Designing a minibinder for a bacterial DUF5615 domain-containing protein

How can a small protein hold on to a surface that is part oily and part charged? This site on a bacterial DUF5615 domain-containing protein sets a helix rich in nonpolar side chains beside an exposed strand, with acidic and basic groups around the rim. A binder must cover the nonpolar patch while compensating any polar group it takes out of water. All structures and binding outcomes here are computed, not measured.

The target sequence is MELKFIADVHISPLTVEGLKKSGYNIIRVTDKLSAASSDNEIIQLAYQEQAVIITQDLDFSAIIAQSGLNGPSVVSLRVAHAKPDMITRLLTTVLPLVEVELTEGAIVSIDETEYRIRKLPVKEKSKGIL

The 92-residue starting binder is NNPGDFSMSLALVLLLIAIADEWIARGGDDAWLRRNVRAYFGRFESSRQAREFHRRAHGVRRRTRDPGLKRFYRRFLELWGEELREDERRNQ

Computed backbone of the complex, before any changes:
């Protein structure tokens, strides 16, 4: 029923705290995995936990899009110079707007112009990594 | 098929945040909110986009725990519904 989230190392601890205070079920990757963990290990954890990955880079999105998998879902933030409290407000506004898609499997990209939703699996794919 | 290709500009998301924050700072001024909901509605590209936003924004209200923001979304969505009905009448 309620989505679970995993924030990668690029997401500020202050943003994670803000989301927790807003009632989100979220952990940082380093709560469960070594800081040296690969992107694939993080994707595997998110898949096993049925969790959405929140990240500030494109690497997770690219791997998952190329994998042909139905998940995990990813929220990718490409918003320059945003402070942690603004990122928290963006997420608490956008995440509910796209909750159904995140539950079903999607890549949600947020940048300076718009947010976009890509349903998983992505048609142009490589073999699954997971 | 891309049923999840709904999009909304970041500028519209930021404006929604700003409207919410200002409404709360004004102590819930209803007349101010009515004017700003109408202006915000006018920024949408189509009636279809406005209807889709309305449907999705109920989720925002349900997930919001901050009491002030929850009151904002409840009233905002009531006023948005009024704008949608007015828009439909104008286009029939």
């Amino acid at each position: 029923m309620e989505l679970k989230f995993i924030a990668d190392v690029h997401i500020s601890p202050l943003t994670v705290e803000g989301l927790k205070k807003s009632g989100y079920n979220i952990i940082r990757v380093t709560d469960k995995l070594s800081a040296a963990s690969s992107d694939n290990e993080i994707i595997q954890l998110a898949y096993q936990e049925q969790a959405v990955i929140i990240t500030q880079d494109l690497d997770f999105s690219a791997i998952i899009a190329q994998s042909g998998l139905n998940g995990p879902s990813v929220v990718s933030l490409r918003v320059a110079h945003a402070k942690p409290d603004m990122i928290t407000r963006l997420l608490t506004t956008v995440l509910p707007l796209v909750e159904v898609e995140l539950t079903e499997g999607a890549i949600v990209s947020i940048d300076e112009t718009e947010y976009r939703i890509r349903k998983l699996p992505v048609k142009e794919k490589s073999k699954g990594i997971l | 098929n891309n049923p999840g290709d709904f999009s909304m500009s970041l500028a519209l998301v930021l404006l929604l945040i700003a409207i919410a924050d200002e409404w709360i700072a004004r102590g819930g001024d209803d007349a101010w909110l009515r004017r700003n909901v109408r202006a915000y509605f006018g920024r949408f590209e189509s009636s279809r986009q406005a209807r889709e936003f309305h449907r999705r924004a109920h989720g925002v209200r349900r997930r919001t725990r901050d009491p002030g923001l929850k009151r904002f979304y409840r009233r905002f969505l009531e006023l948005w519904g009024e704008e949608l009905r007015e828009d439909e009448r104008r286009n029939q």

In the starting model, the binder's short strand pairs with the target's at Y115. Its first helix lies against target L90, T93 and V94, and its third covers target P96 and L97. Each mutant is compared with the template, meaning the best design so far, and every swap is in the binder.

What does L10H+Y73F do? This mutant is expected to be a much weaker binder, and no reliable complex emerges. In the template, L10 of the first helix rests against target E112 and makes a backbone hydrogen bond with T113, while Y73 of the fourth helix only grazes T93. Histidine brings polarity to a nonpolar position and phenylalanine removes a hydroxyl, but their effects cannot be separated.

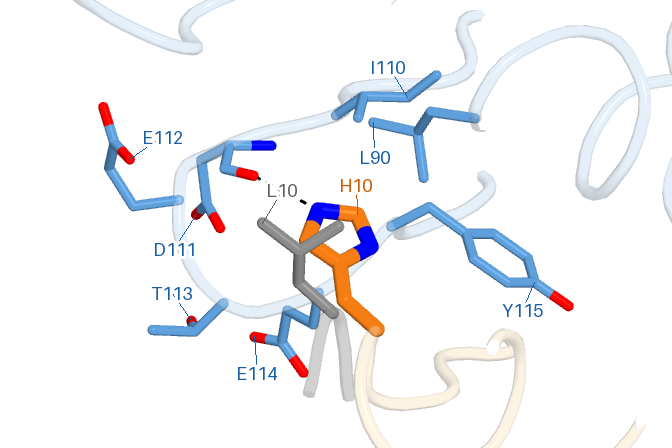
L10H near target D111, E112 and T113, with the old side chain gray, the new one orange and target residues blue. Only one of the repeated predictions is pictured each time, with dashes for its possible hydrogen bonds; only those that persist from model to model count as bonds in the text.

How does I17F+A57L fare? We expect a far weaker binder, with no dependable placement on the target. Binder I17, in the first helix, sits against target R89 and L90, and A57, in the third, just reaches L97. Both swaps add bulk, so crowding is a plausible cause.

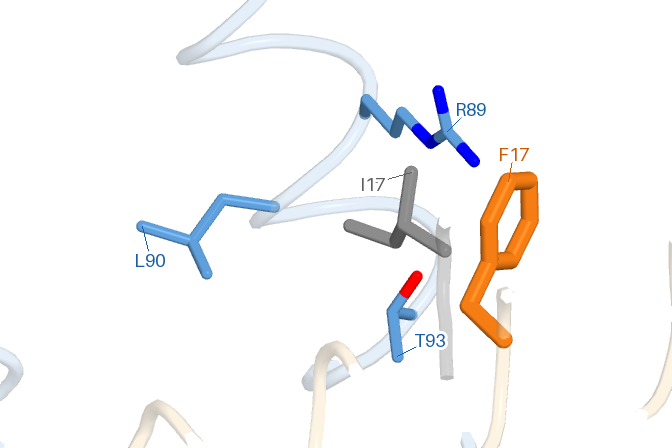
I17F beside target R89, L90 and T93.

What follows from V13A+Y73N? A much weaker binder is expected, and its position is uncertain. V13 of the first helix nestles among target T93, V94 and Y115, where alanine would probably leave a gap. Asparagine also removes an aromatic ring from the binder's fourth helix, so the damage could lie in the fold.

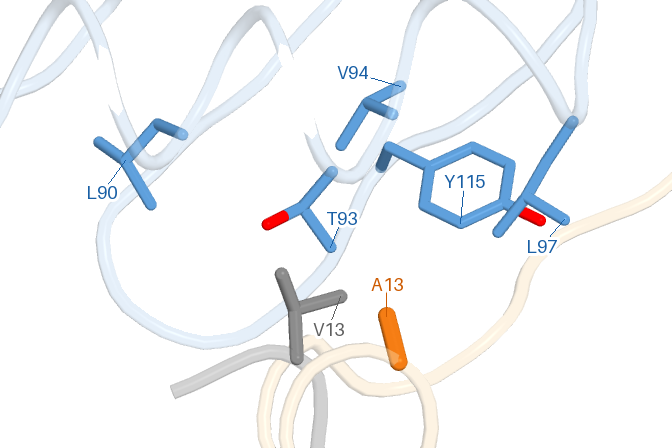
V13A among target L90, T93, V94 and Y115.

What happens with D5E+S7Y? The mutant is expected to be a stronger binder and becomes the template. Binder position 5, in a loop, still only brushes target I117, and position 7, in the strand, still only brushes E114 and Y115. Elsewhere, binder L10 gains contact with target V79 and D111, and V13 with L90, while L10 loses its hydrogen bond to T113 and R65 leaves G23. Tyrosine suits strands and may help seat the neighboring helix, though neither swap can be credited alone.

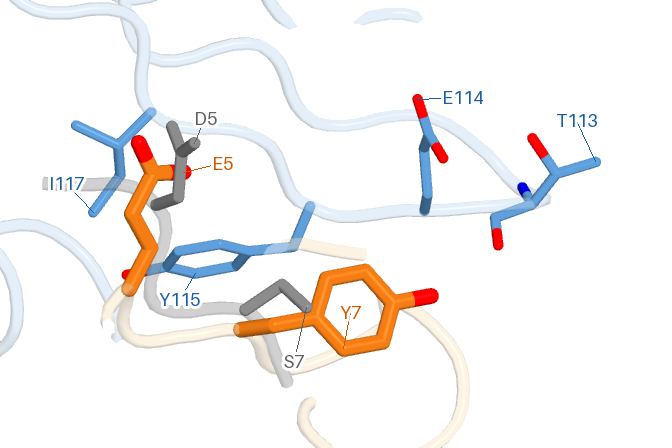
S7Y and D5E alongside target T113, E114, Y115 and I117.

What is the effect of F53I? It is expected to make a much weaker binder, without a trustworthy bound arrangement. F53, in the third helix, lies against target L97. Isoleucine is also nonpolar, but it is shorter and branches near the backbone, which suggests that the ring's reach and shape matter to the interface or the binder's core.

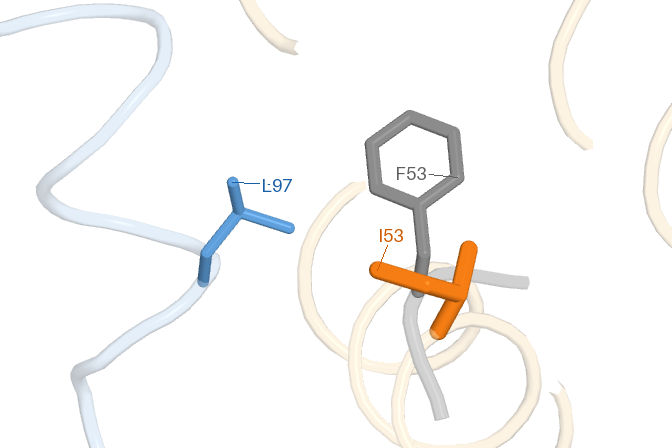
F53I next to target L97.

Where does L10Y lead? The expectation is a weaker binder. In this template, L10 touches target V79, L90, I110, D111 and E112, and tyrosine keeps all of these except I110. Binder L14 and I17 both lose target L90, although L69 gains R89. The larger ring may prop the first helix away from the nonpolar patch.

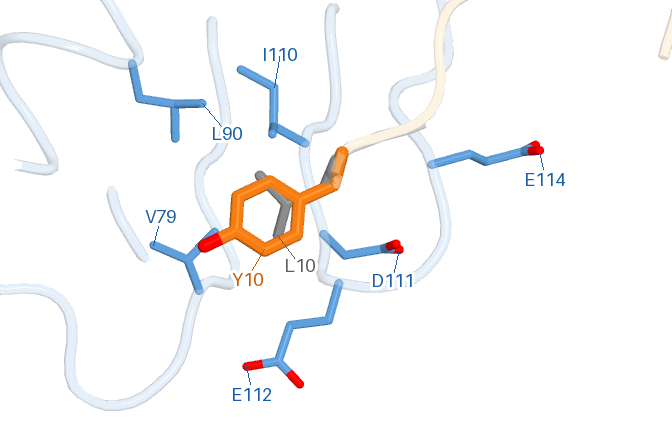
L10Y amid target V79, L90, I110, D111 and E112.

How about V60A+R65N? This pair is expected to give a far weaker binder, for which no convincing complex forms. V60 of the third helix covers target P96 and L97, while R65, in the following loop, touches S22 and hydrogen bonds to the backbone of K21. Both replacements are shorter, so lost nonpolar cover, lost polar reach or both could be responsible.

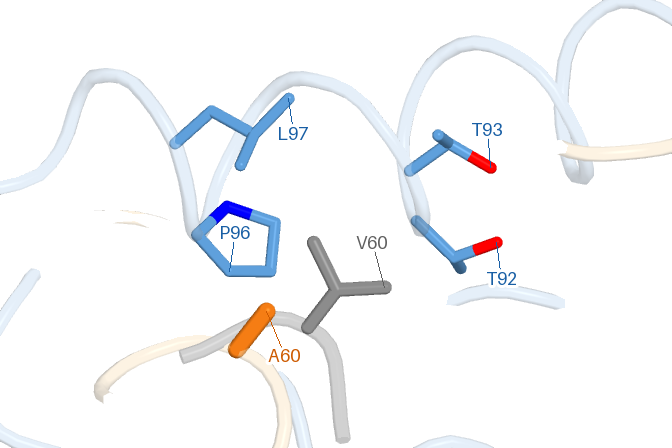
V60A facing target T93, P96 and L97.

What comes of M8V+R56Y? A much weaker binder is expected, with its placement unresolved. M8 in the binder's strand lies on target Y115. R56 in the third helix rests on target L97, hydrogen bonds to its backbone and forms a salt bridge with E101. Tyrosine cannot supply that charge and valine lacks methionine's reach, so either swap could be costly.

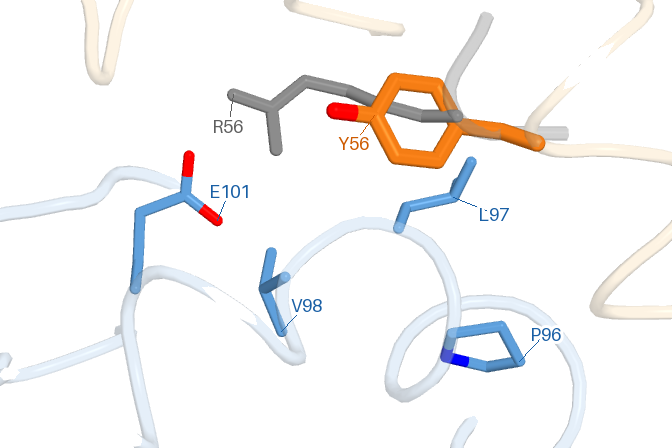
R56Y near target P96, L97, V98 and E101.

What does L10I+L69I change? The mutant is expected to be a weaker binder. Binder I10 keeps target I110 and E112 but trades V79, L90 and D111 for T113, E114 and Y115, restoring the backbone hydrogen bond to T113. Position 69, in the fourth helix, skims target R89 before and after. As with L10Y, binder L14 and I17 lose L90, hinting that the new hydrogen bond does not repay the lost packing.

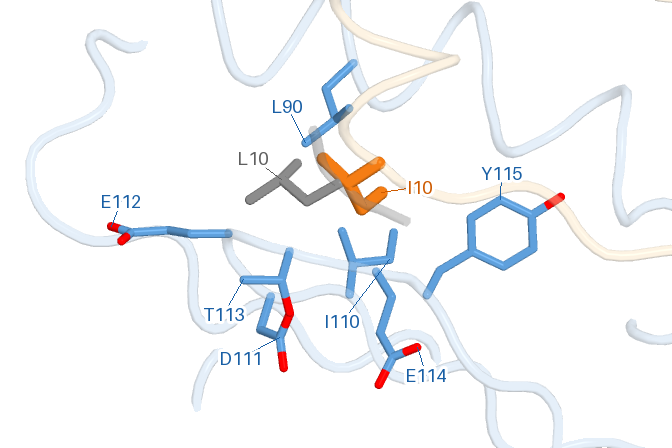
L10I between target L90 and residues I110 to Y115.

What should we make of R65L? It is expected to be about as strong a binder as the template, which stays in place. Leucine gives up the hydrogen bond to the backbone of target K21 but still touches S22. That bond at the rim seems dispensable, which points tentatively to V60A as the problem in V60A+R65N.

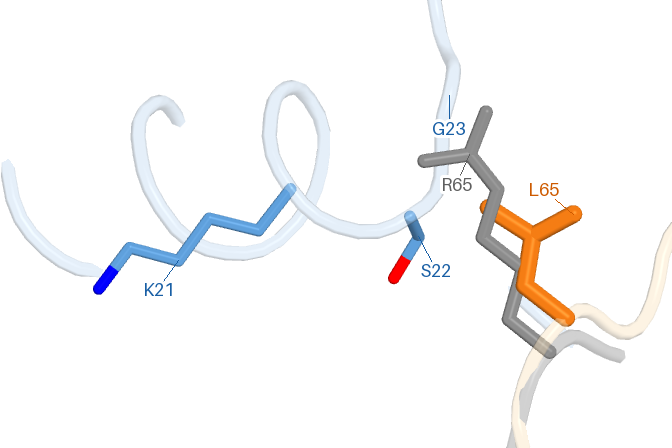
R65L beside target K21, S22 and G23.

What results from L16A? We expect a much weaker binder. L16, in the first helix, only just meets target T93, and alanine makes no lasting contact. Yet binder L14 and I17 lose target L90, while L10 moves from D111 toward T113 and E114 and hydrogen bonds to T113. Leucine may therefore brace the helix, letting a residue with little direct contact position those that have more.

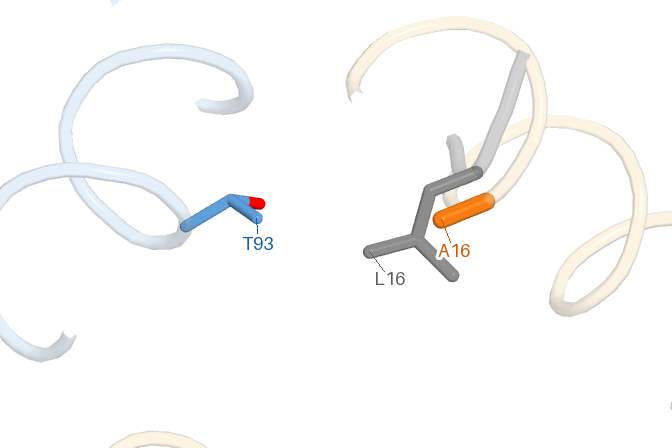
L16A near target T93.

How does M8Q compare? It is expected to be a weaker binder. Glutamine still lies on target Y115 and adds a backbone hydrogen bond to it. Binder F6 and L10 gain backbone bonds to target I117 and T113, and E5 reaches R118. However, L10 loses V79 and D111, and L14 loses L90. A polar amide probably suits the aromatic neighbor less well than methionine does, despite the fuller strand pairing.

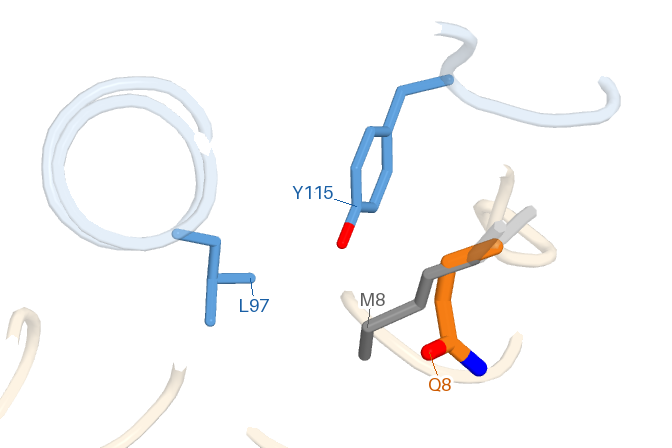
M8Q beside target L97 and Y115.

What does G59R do? This mutant is expected to be a stronger binder and is carried forward as the template. Glycine, in the third helix, hardly reaches target P96. Arginine lies along P96 and E99 and hydrogen bonds to the backbones of P96 and L97, while binder R63 trades contact with Y24 for a salt bridge to E99. Backbone carbonyls near a helix end are good partners for arginine, and replacing glycine may also steady the binder's helix.

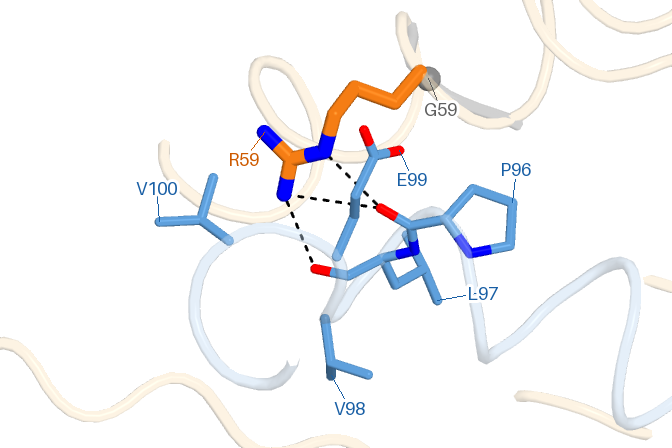
G59R alongside target P96, L97 and E99.

What is the result of F6Y+A57L? The expected binder is neither stronger nor weaker, so the template is retained. In the strand, F6 only brushes target Y115 and I117, whereas tyrosine settles on both and makes a backbone hydrogen bond with I117. Binder Y7 gains target R116, and M8 and L10 gain backbone bonds to Y115 and T113, but L10 loses V79, L90 and D111, perhaps offsetting the gains. Position 57 still barely meets L97. Its apparent tolerance of leucine casts suspicion on I17F in the earlier pair.

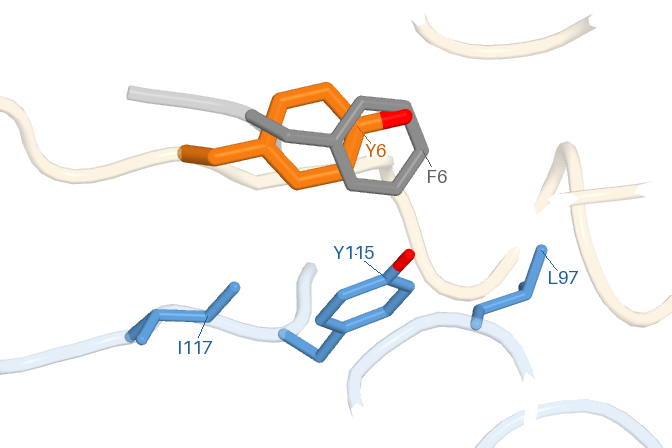
F6Y near target L97, Y115 and I117.

What happens with F6E+I17V? A far weaker binder is expected. Glutamate replaces an aromatic ring and puts negative charge close to target E114, where repulsion is likely. Valine keeps target R89 but no longer reaches L90. Binder L10 also loses V79, though E5 gains a backbone bond to I117. Both swaps offer plausible reasons for the decline.

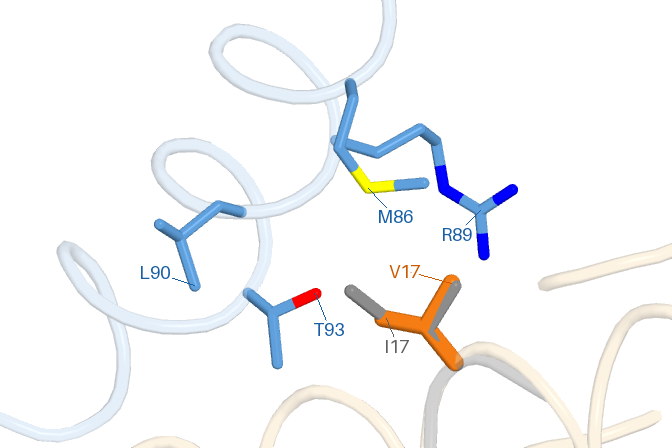
I17V facing target M86, R89, L90 and T93.

How does F6Y+A39R fare? It is expected to be a stronger binder and becomes the template. Y6 again settles on target Y115 and I117, Y7 reaches R116, and backbone bonds form with I117, Y115 and T113. Binder L10 loses target L90 and D111, and V13 loses L90. Position 39, in the second helix, has no lasting target contact as either alanine or arginine. The contacts do not clearly explain why this pair outdoes F6Y+A57L, so the gain belongs to the combination.

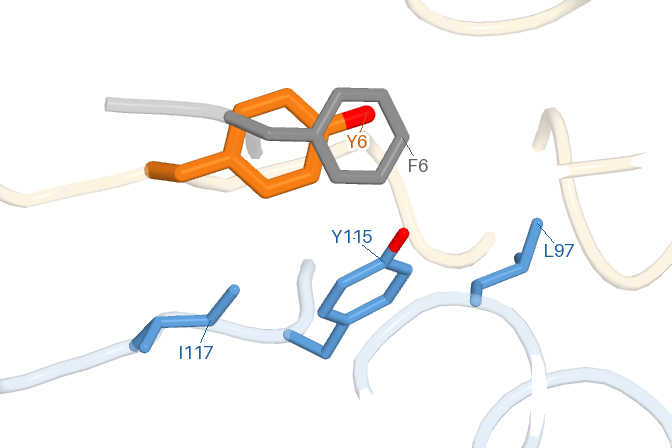
F6Y alongside target Y115 and I117, with L97 also shown.

What does M8D+R63E bring? The mutant is expected to be a much weaker binder, and no credible complex is found. M8 had rested on target Y115 and paired with its backbone, while R63 of the third helix touched P96 and formed a salt bridge with E99. Aspartate is a poor fit for a nonpolar strand position, and glutamate would probably repel E99. Their shares of the loss are unknown.

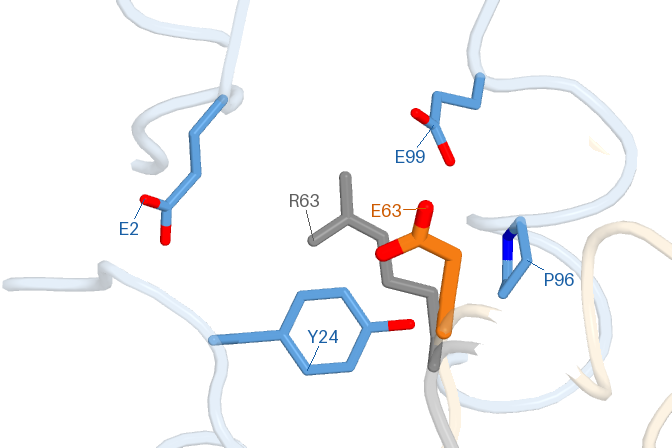
R63E, laid onto the earlier design's pose, near target Y24, P96 and E99.

The best design overall carries D5E+F6Y+S7Y+A39R+G59R. It is expected to be a much stronger binder than the starting design, and its interface is modelled with confidence. Its sequence is NNPGEYYMSLALVLLLIAIADEWIARGGDDAWLRRNVRRYFGRFESSRQAREFHRRAHRVRRRTRDPGLKRFYRRFLELWGEELREDERRNQ

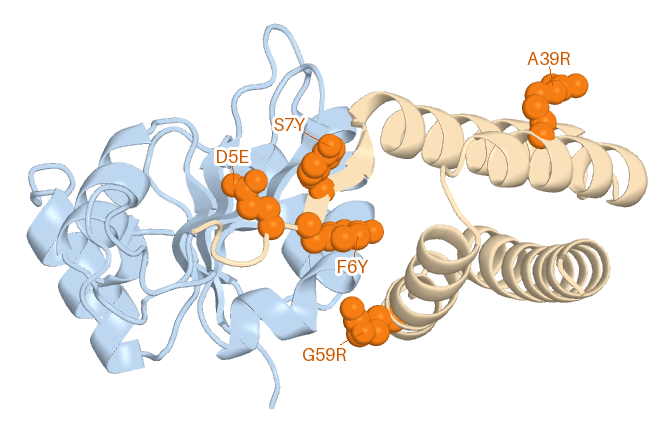
The final complex, with the target pale blue, the binder pale orange and side chains that differ from the start as orange spheres.

What, then, does this target want? Along its strand from T113 to I117, the predictions favor backbone pairing supported by large side chains: tyrosines at binder positions 6 and 7, methionine at 8, and E5 reaching target R116. On its helix, they favor closely fitted nonpolar residues, with binder V13, L14 and I17 covering L90, T93 and V94, and F53 and V60 covering P96 and L97. Leucine is preferred at binder position 10 and also at 16, where its role seems indirect. At the rim, the favored design sets binder R56, R59, R62 and R63 against target E99, E101 and nearby backbone carbonyls, and D21 against R89. Binder position 65 appears more forgiving.

The predictions discourage shrinking or reshaping the fitted nonpolar side chains and making position 8 polar. They also argue against acids near target E99 or E114, although those were tried only in paired swaps. Extra backbone hydrogen bonds appear to be a poor bargain when the binder's L14 or I17 comes off target L90.